# Reshaping a minibinder against a HicB-like antitoxin domain

The starting design was a 63-residue minibinder that laid two helices across its target, a HicB-like antitoxin domain-containing protein from Desulfovibrionaceae.

Target sequence: MQYIALFEREKNGYSVGFPDFPDCTTFGENLDEAVDQAHEALALFLEFFLEAGNEMPEPTGKKELMAQPEHKEKKAINIVVAGDGSDFEDFEVTMHSHLLVRIEKYCRQYGVSPADFFAVASREAIKMDIFSD

Starting binder: MSAEEKILKFLFRLLRFAIERNNIRALKRLKKMLKRLKKYSEFKREIEEMIEIAEEFLKKNSQ

Computed backbone of the complex, before any changes:
Amino acid sequence: MQYIALFEREKNGYSVGFPDFPDCTTFGENLDEAVDQAHEALALFLEFFLEAGNEMPEPTGKKELMAQPEHKEKKAINIVVAGDGSDFEDFEVTMHSHLLVRIEKYCRQYGVSPADFFAVASREAIKMDIFSD
Amino acid sequence: MSAEEKILKFLFRLLRFAIERNNIRALKRLKKMLKRLKKYSEFKREIEEMIEIAEEFLKKNSQ
């Protein structure tokens, strides 16, 4: 599951809010730290949100969020929710077997784990906004 | 309310929720998050107070 976090540049770093979860907020001294804090904050918040009997809302899309004037200066990043929010989290992905083989071969060539590959590739894809019109 | 005040209120709410539910795992994770935040936040005293509350509860309830 993925929800957009909005990052706003502050004097000493980035403040983070979740439009689908207005009460969930955090901060980081730089964008990378703010992303890490966003994952942790959302995971902790969702544990109690679900325990309280709430249902997960439908994620609000990037186009809809960025069309709002108050969000124009903010950076939108998808935050993956995969569990109780330990430092490393497992989640299941179904992908084409041929693609997985190519990923594993590439990772072996450079001596990196598939987990590291996904982290780097995902951050680059998000940075490039590859799904924008 | 300032962005920093919102963040402090949110973190305190999480702290209260974890304590009320005796959720030791969530409390340990929150403490780790608070310690990272303390290193660069302007609200070091407020964050330290939350860390102390978490540590006191963990001491009493991790046995």

The structures and every rise or fall in binding were predicted by computation, and none was checked by measurement.

On the binder's first helix, Ile7 and Phe10 covered the target from Asp23 to Phe27, while Leu14, Phe17 and Arg21 gathered around target Phe48. On its second helix, Arg29 and Arg36 paired with acidic side chains, and Leu37 and Tyr40 rested on target Phe27. Each mutant was built from the best design so far and compared with it.

## 1. A3G and R29M

Binder Ala3, in the first helix, grazed target Glu10 and Ser15, while Arg29 paired with target Glu40 and lay against Leu44. With both replaced, predicted affinity was much lower. Gly3 made no steady contact, and Met29 touched Glu40 and Leu44 without a salt bridge. The missing charge or glycine's weak helix preference could be responsible.

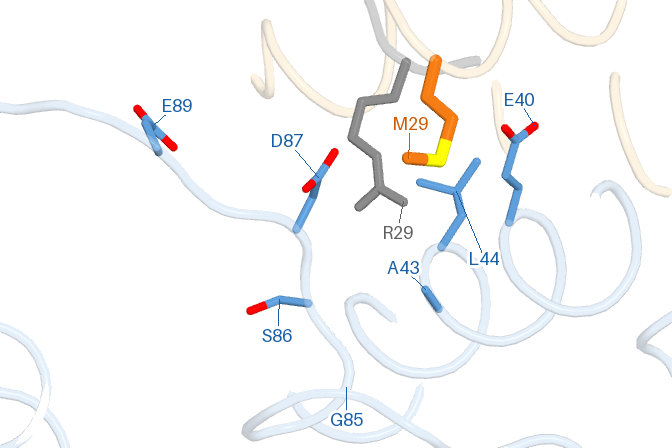
R29M near target Glu40 and Leu44, with the old side chain gray, the new one orange and target residues blue. Throughout, dashed lines are the polar contacts of just the one model drawn; the discussion ignores those that don't recur across predictions.

## 2. R36Q and L37F

Binder Arg36 formed salt bridges with target Glu33 and Asp36, and Leu37 leaned on target Phe27. Predicted affinity was essentially unchanged, and the mutant was set aside. Gln36 only brushed target Glu33 and Gln37, while Phe37 kept the Phe27 contact. Either the bridges mattered little or the larger ring compensated.

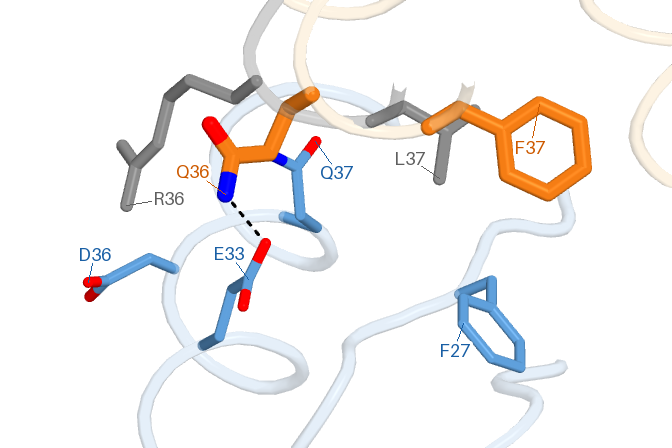
R36Q and L37F beside target Phe27, Glu33, Asp36 and Gln37.

## 3. R29L and M33F

Here binder Arg29, the partner of target Glu40, changed along with Met33, which lay across target Gln37, Glu40 and Ala41. The pair gave much lower predicted affinity. No reliable pose emerged, so the lost charge and crowding by a rigid ring are only candidate causes.

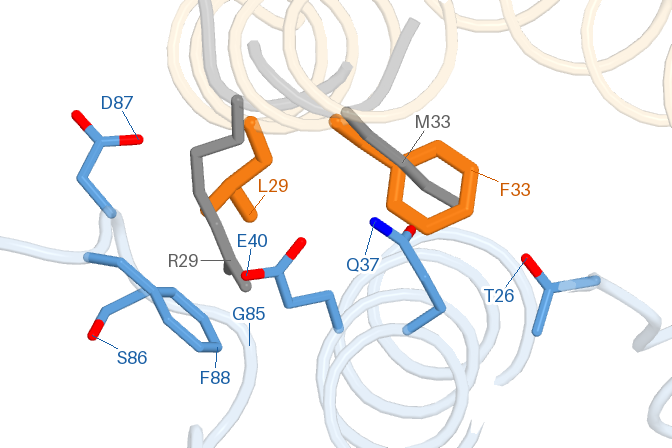
R29L and M33F near target Gln37 and Glu40.

## 4. R29N and Y40R

Binder Arg29 was again replaced, now with Tyr40, which covered target Phe27 to Glu29 and hydrogen-bonded to the Phe27 backbone, Glu33 and Gln37. Predicted affinity was far lower, and the binder could not be placed with confidence. Asparagine lacks arginine's reach and charge, and arginine lacks tyrosine's ring; either might have hurt.

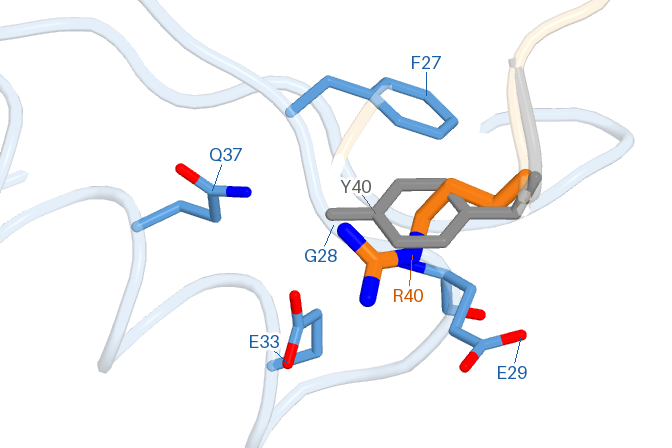
Y40R, laid onto the earlier design's pose, near target Phe27, Glu33 and Gln37.

## 5. I7G, R29N and R36F

This mutant altered binder Ile7, which sat on the target strand from Thr25 to Phe27, and both salt-bridging arginines of the second helix. The result was far lower predicted affinity, with no dependable pose. Removing a hydrophobic side chain and two positive charges plausibly took too much support away at once.

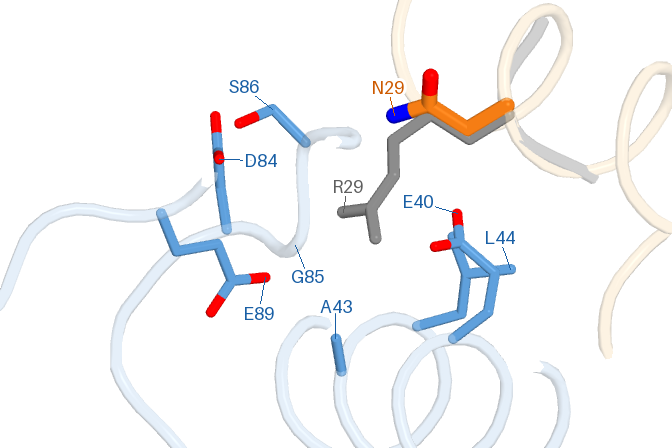
R29N, laid onto the earlier design's pose, near target Glu40 and Leu44.

## 6. R36T

Binder Arg36, which bridged to target Glu33 and Asp36, was changed alone. Predicted affinity came out much lower. Thr36 touched Glu33 without a salt bridge, and binder Ala26 lost contact with target Phe48. Since the Gln36 mutant had managed without those bridges, threonine's branched shape, awkward in a helix, may have contributed.

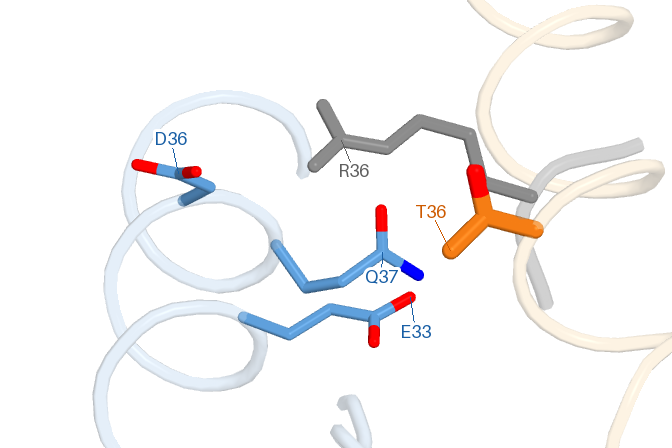
R36T beside target Glu33, Asp36 and Gln37.

## 7. L37V

Binder Leu37, on the second helix, rested against target Phe27. Valine there gave lower predicted affinity. It only skimmed target Thr26, Phe27 and Gln37. Given that the Phe37 mutant had held level, this position probably needs a hydrophobic side chain with more reach.

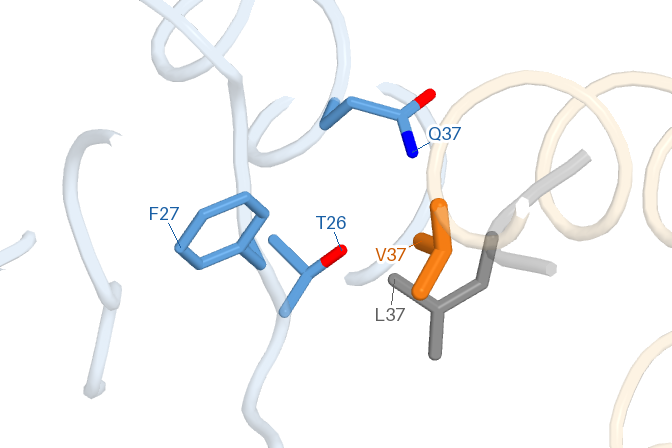
L37V facing target Thr26, Phe27 and Gln37.

## 8. R25D, A26L and Y40F

On the binder's second helix, Arg25 had no steady partner, Ala26 met target Phe48, and Tyr40 hydrogen-bonded around target Phe27. Predicted affinity was much lower, and the pose was uncertain. An acid near an acidic target, extra bulk against Phe48 and the missing hydroxyl were all possible causes.

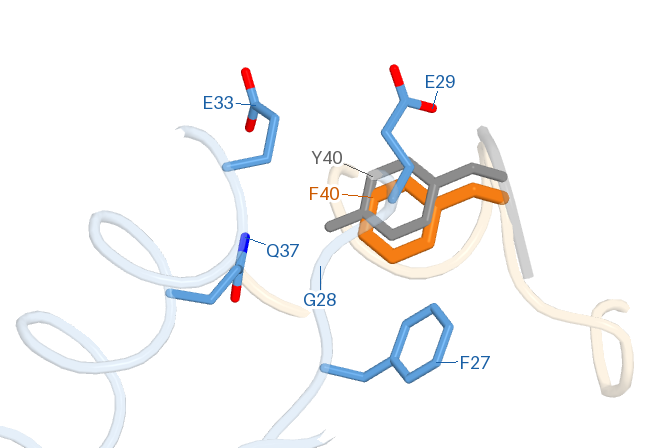
Y40F near target Phe27, Glu29, Glu33 and Gln37.

## 9. R13M

Binder Arg13, in the first helix, made only glancing contact with target Asp23. With methionine, predicted affinity was higher, and this became the best design so far. Met13 settled against target Phe45, and binder Arg25 gained a salt bridge to target Asp87. A flexible nonpolar chain probably suited the edge of this aromatic patch better than a poorly paired charge.

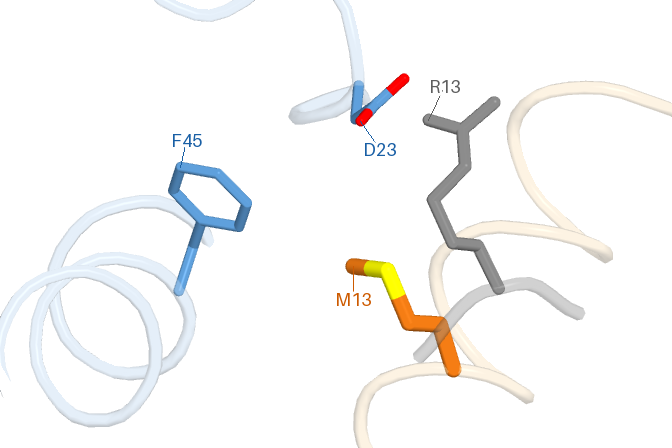
R13M near target Asp23 and Phe45.

## 10. R25K

Binder Arg25 now lay against target Asp87 and paired with its charge. Lysine left predicted affinity about the same and was not adopted. It kept the salt bridge, suggesting that either positive side chain could serve.

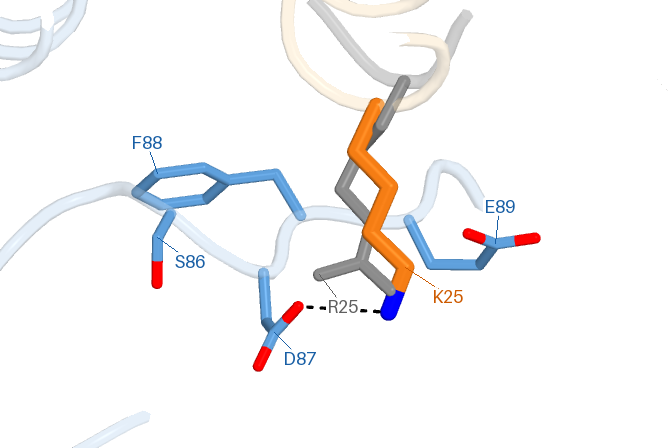
R25K beside target Ser86, Asp87, Phe88 and Glu89.

## 11. F17Y and L30E

Binder Phe17 touched target Phe48, and Leu30 touched target Leu44. Changing both made predicted affinity much lower. Each new residue kept its predecessor's partner, so the contacts explain little. Placing a hydroxyl and a negative charge against nonpolar surface may have cost them favorable interactions with water.

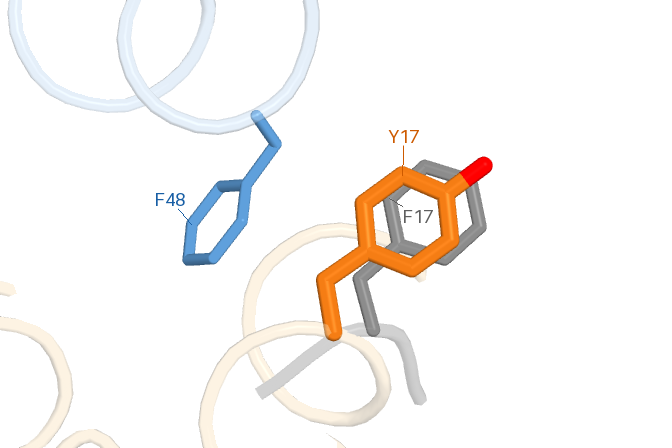
F17Y against target Phe48.

## 12. F17L, I19M and L30T

The same binder positions, facing target Phe48 and Leu44, changed along with Ile19, which had no steady target contact. Predicted affinity was higher, and all three substitutions were carried forward. Leu17 stayed on Phe48, Met19 found no partner, and Thr30 only grazed Leu44. Binder Tyr40 gained a hydrogen bond to target Glu29, while Arg36 lost its bridge to target Asp36. Smaller side chains may have let the helices settle differently, but no single substitution can be credited.

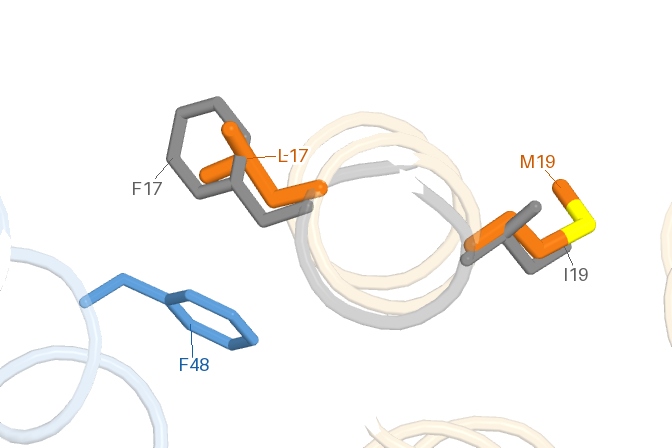
F17L and I19M, shown with target Phe48.

## 13. K6R

Binder Lys6, early in the first helix, lightly touched target Thr25. Arginine made no appreciable difference to predicted affinity and was not kept. Its contact was equally faint, as expected at the interface's rim. Binder Met13 slipped off target Phe45 without evident cost.

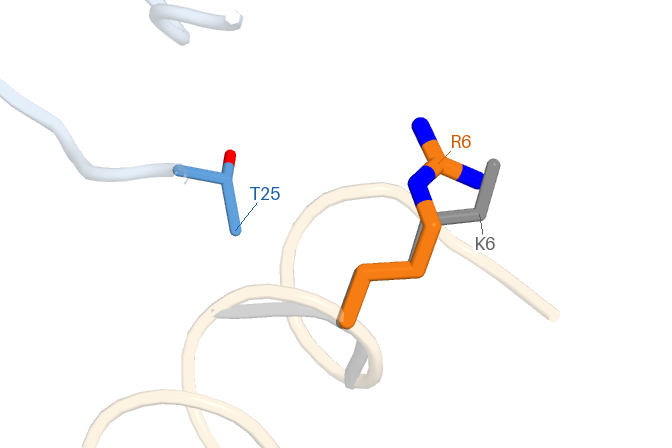
K6R near target Thr25.

## 14. L17M and R36Y

Binder Leu17 lay on target Phe48, while Arg36 formed a salt bridge with target Glu33 and a hydrogen bond with Gln37. This pair gave higher predicted affinity and became the best design so far. Met17 stayed on Phe48. Tyr36 spread over target Phe27, Gly28, Glu33 and Gln37, hydrogen-bonding to Glu33 and the Glu29 backbone. Binder Tyr40 gained a backbone hydrogen bond to target Asn12, though Met13 left target Phe45. A ring with a polar tip seems well matched to this mixed surface, but its effect was not separated from that of Met17.

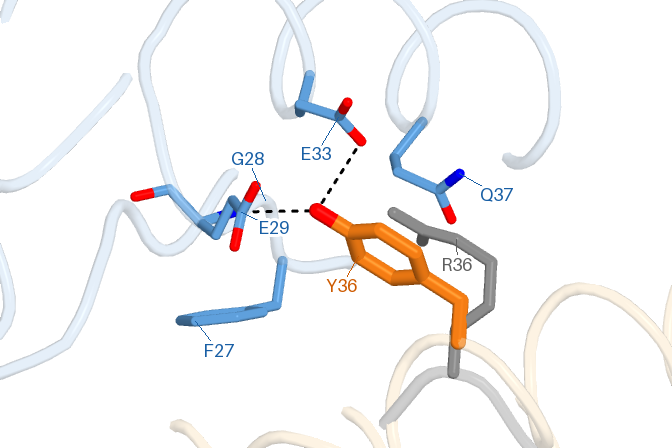
R36Y beside target Phe27, Gly28, Glu29, Glu33 and Gln37.

## 15. M17R, R21S and Y36K

Binder Met17 and Arg21 flanked target Phe48, with Arg21 also bridging to Glu51, and Tyr36 covered the patch around target Gly28. For this mutant, predicted affinity was lower. Arg17 still met Phe48, but Ser21 lost the salt bridge and Lys36 merely brushed target Glu33 and Gln37. Thinner contact in both regions probably explains the decline.

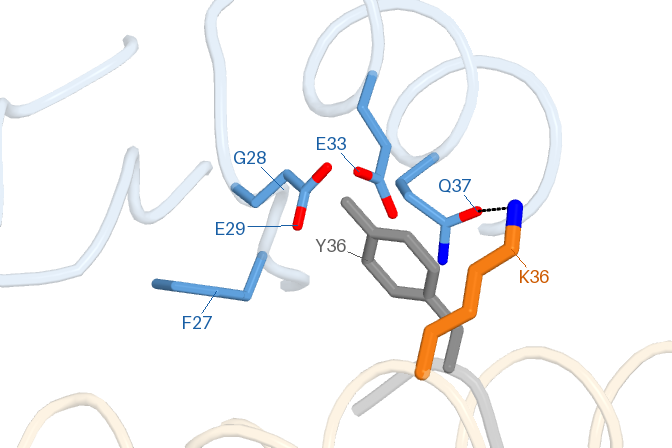
Y36K near target Phe27, Glu29, Glu33 and Gln37.

## 16. A18W and Y36H

Binder Ala18 just reached target Phe48, and Tyr36 hydrogen-bonded to target Glu29 and Glu33. Predicted affinity was far lower, with no trustworthy pose. Tryptophan may not fit where alanine sat, and histidine may be too short to make tyrosine's bonds.

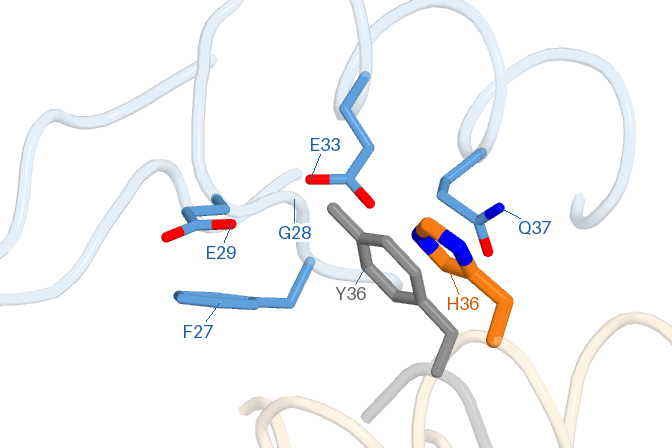
Y36H near target Gly28, Glu29 and Glu33.

## 17. F10Y and M17Y

Binder Phe10 nestled among target Asp23, Cys24, Thr25 and Phe45, while Met17 lay on Phe48. Two tyrosines gave much lower predicted affinity, and the binder's placement was unresolved. A hydroxyl may be unwelcome at either site; both mutants carrying Tyr17 fared poorly, though neither isolated it.

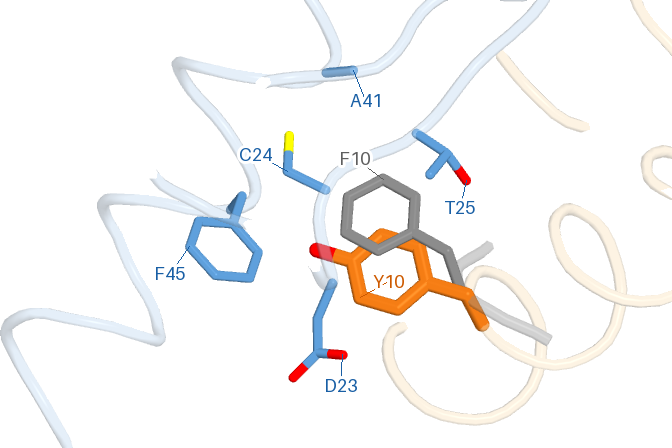
F10Y among target Asp23, Cys24, Thr25, Ala41 and Phe45.

## 18. F10M, L14M and R25K

Binder Phe10 spanned target Asp23 to Thr25 and Phe45, Leu14 touched target Leu44 and Phe48, and Arg25 by now rested on target Phe88. Predicted affinity was much lower. Met10 retained only Cys24 and Phe45, Met14 kept both partners, and Lys25 paired with target Asp87. Binder Arg21 also lost its packing on Phe48. Lys25 had been harmless earlier, so looser packing by the methionines is the likelier cause.

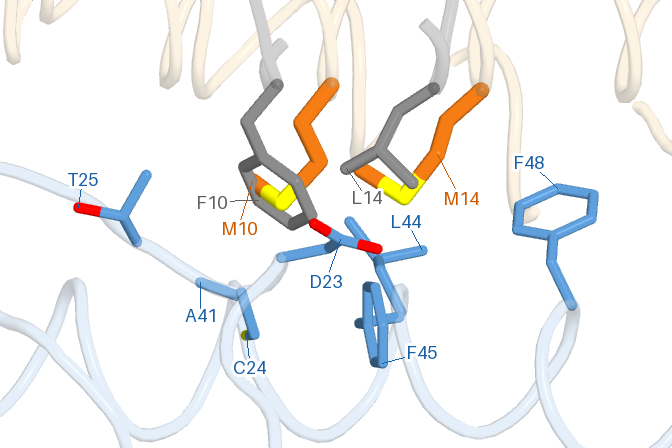
F10M and L14M near target Cys24, Leu44, Phe45 and Phe48.

## 19. A18D and R25K

Binder Ala18 sat at the edge of target Phe48, and Arg25 lay against target Phe88. These substitutions gave far lower predicted affinity, and no convincing pose was found. Given the earlier tolerance of Lys25, suspicion falls on Asp18, a negative charge beside a nonpolar ring on an acidic target.

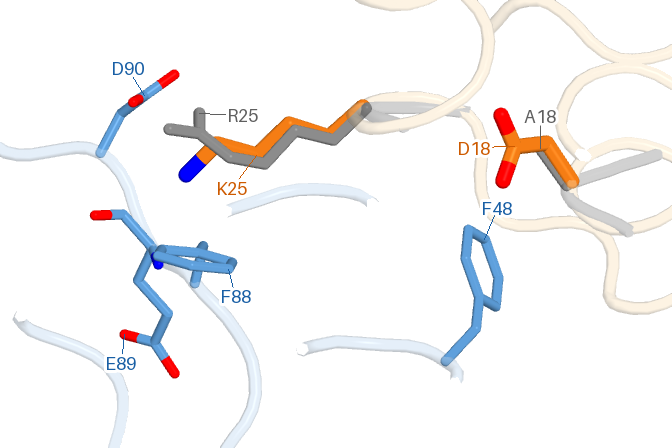
A18D and R25K, laid onto the earlier design's pose, near target Phe48 and Phe88.

## The final design and what the target wants

The best design overall was mutant 14, carrying R13M, F17M, I19M, L30T and R36Y relative to the start. Its predicted affinity was much higher than the starting design's, and its interface was modelled with confidence.

Final binder: MSAEEKILKFLFMLLRMAMERNNIRALKRTKKMLKYLKKYSEFKREIEEMIEIAEEFLKKNSQ

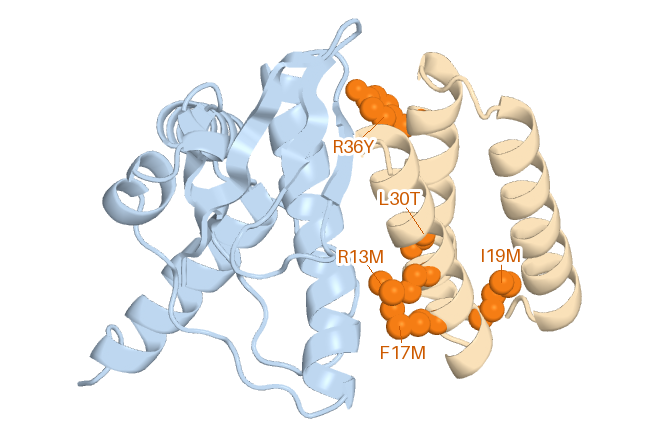
The final complex, with the target pale blue, the binder pale orange and side chains that differ from the start as orange spheres.

The predictions favor a nonpolar center on the binder: Ile7 on the target's strand, Phe10 by target Cys24 and Phe45, Leu14 by target Leu44 and Phe48, and methionine or leucine at 17, also on Phe48. They prefer methionine to arginine at binder position 13, although its Phe45 contact did not persist. Binder position 37 appears to need leucine or something larger against target Phe27.

Around that center, the predictions favor tyrosines at binder positions 36 and 40, combining packing with hydrogen bonds near target Phe27 to Glu33. They also support keeping binder Arg21 opposite target Glu51 and Arg29 opposite target Glu40. Every mutant lacking Arg29 had much lower predicted affinity, though each carried other substitutions.

The clearest things to avoid are threonine at binder position 36 and valine at 37, each tested alone. Evidence from combined substitutions also argues against acids at 18, 25 or 30, bulk at 18 or 26, and tyrosine at 10 or 17.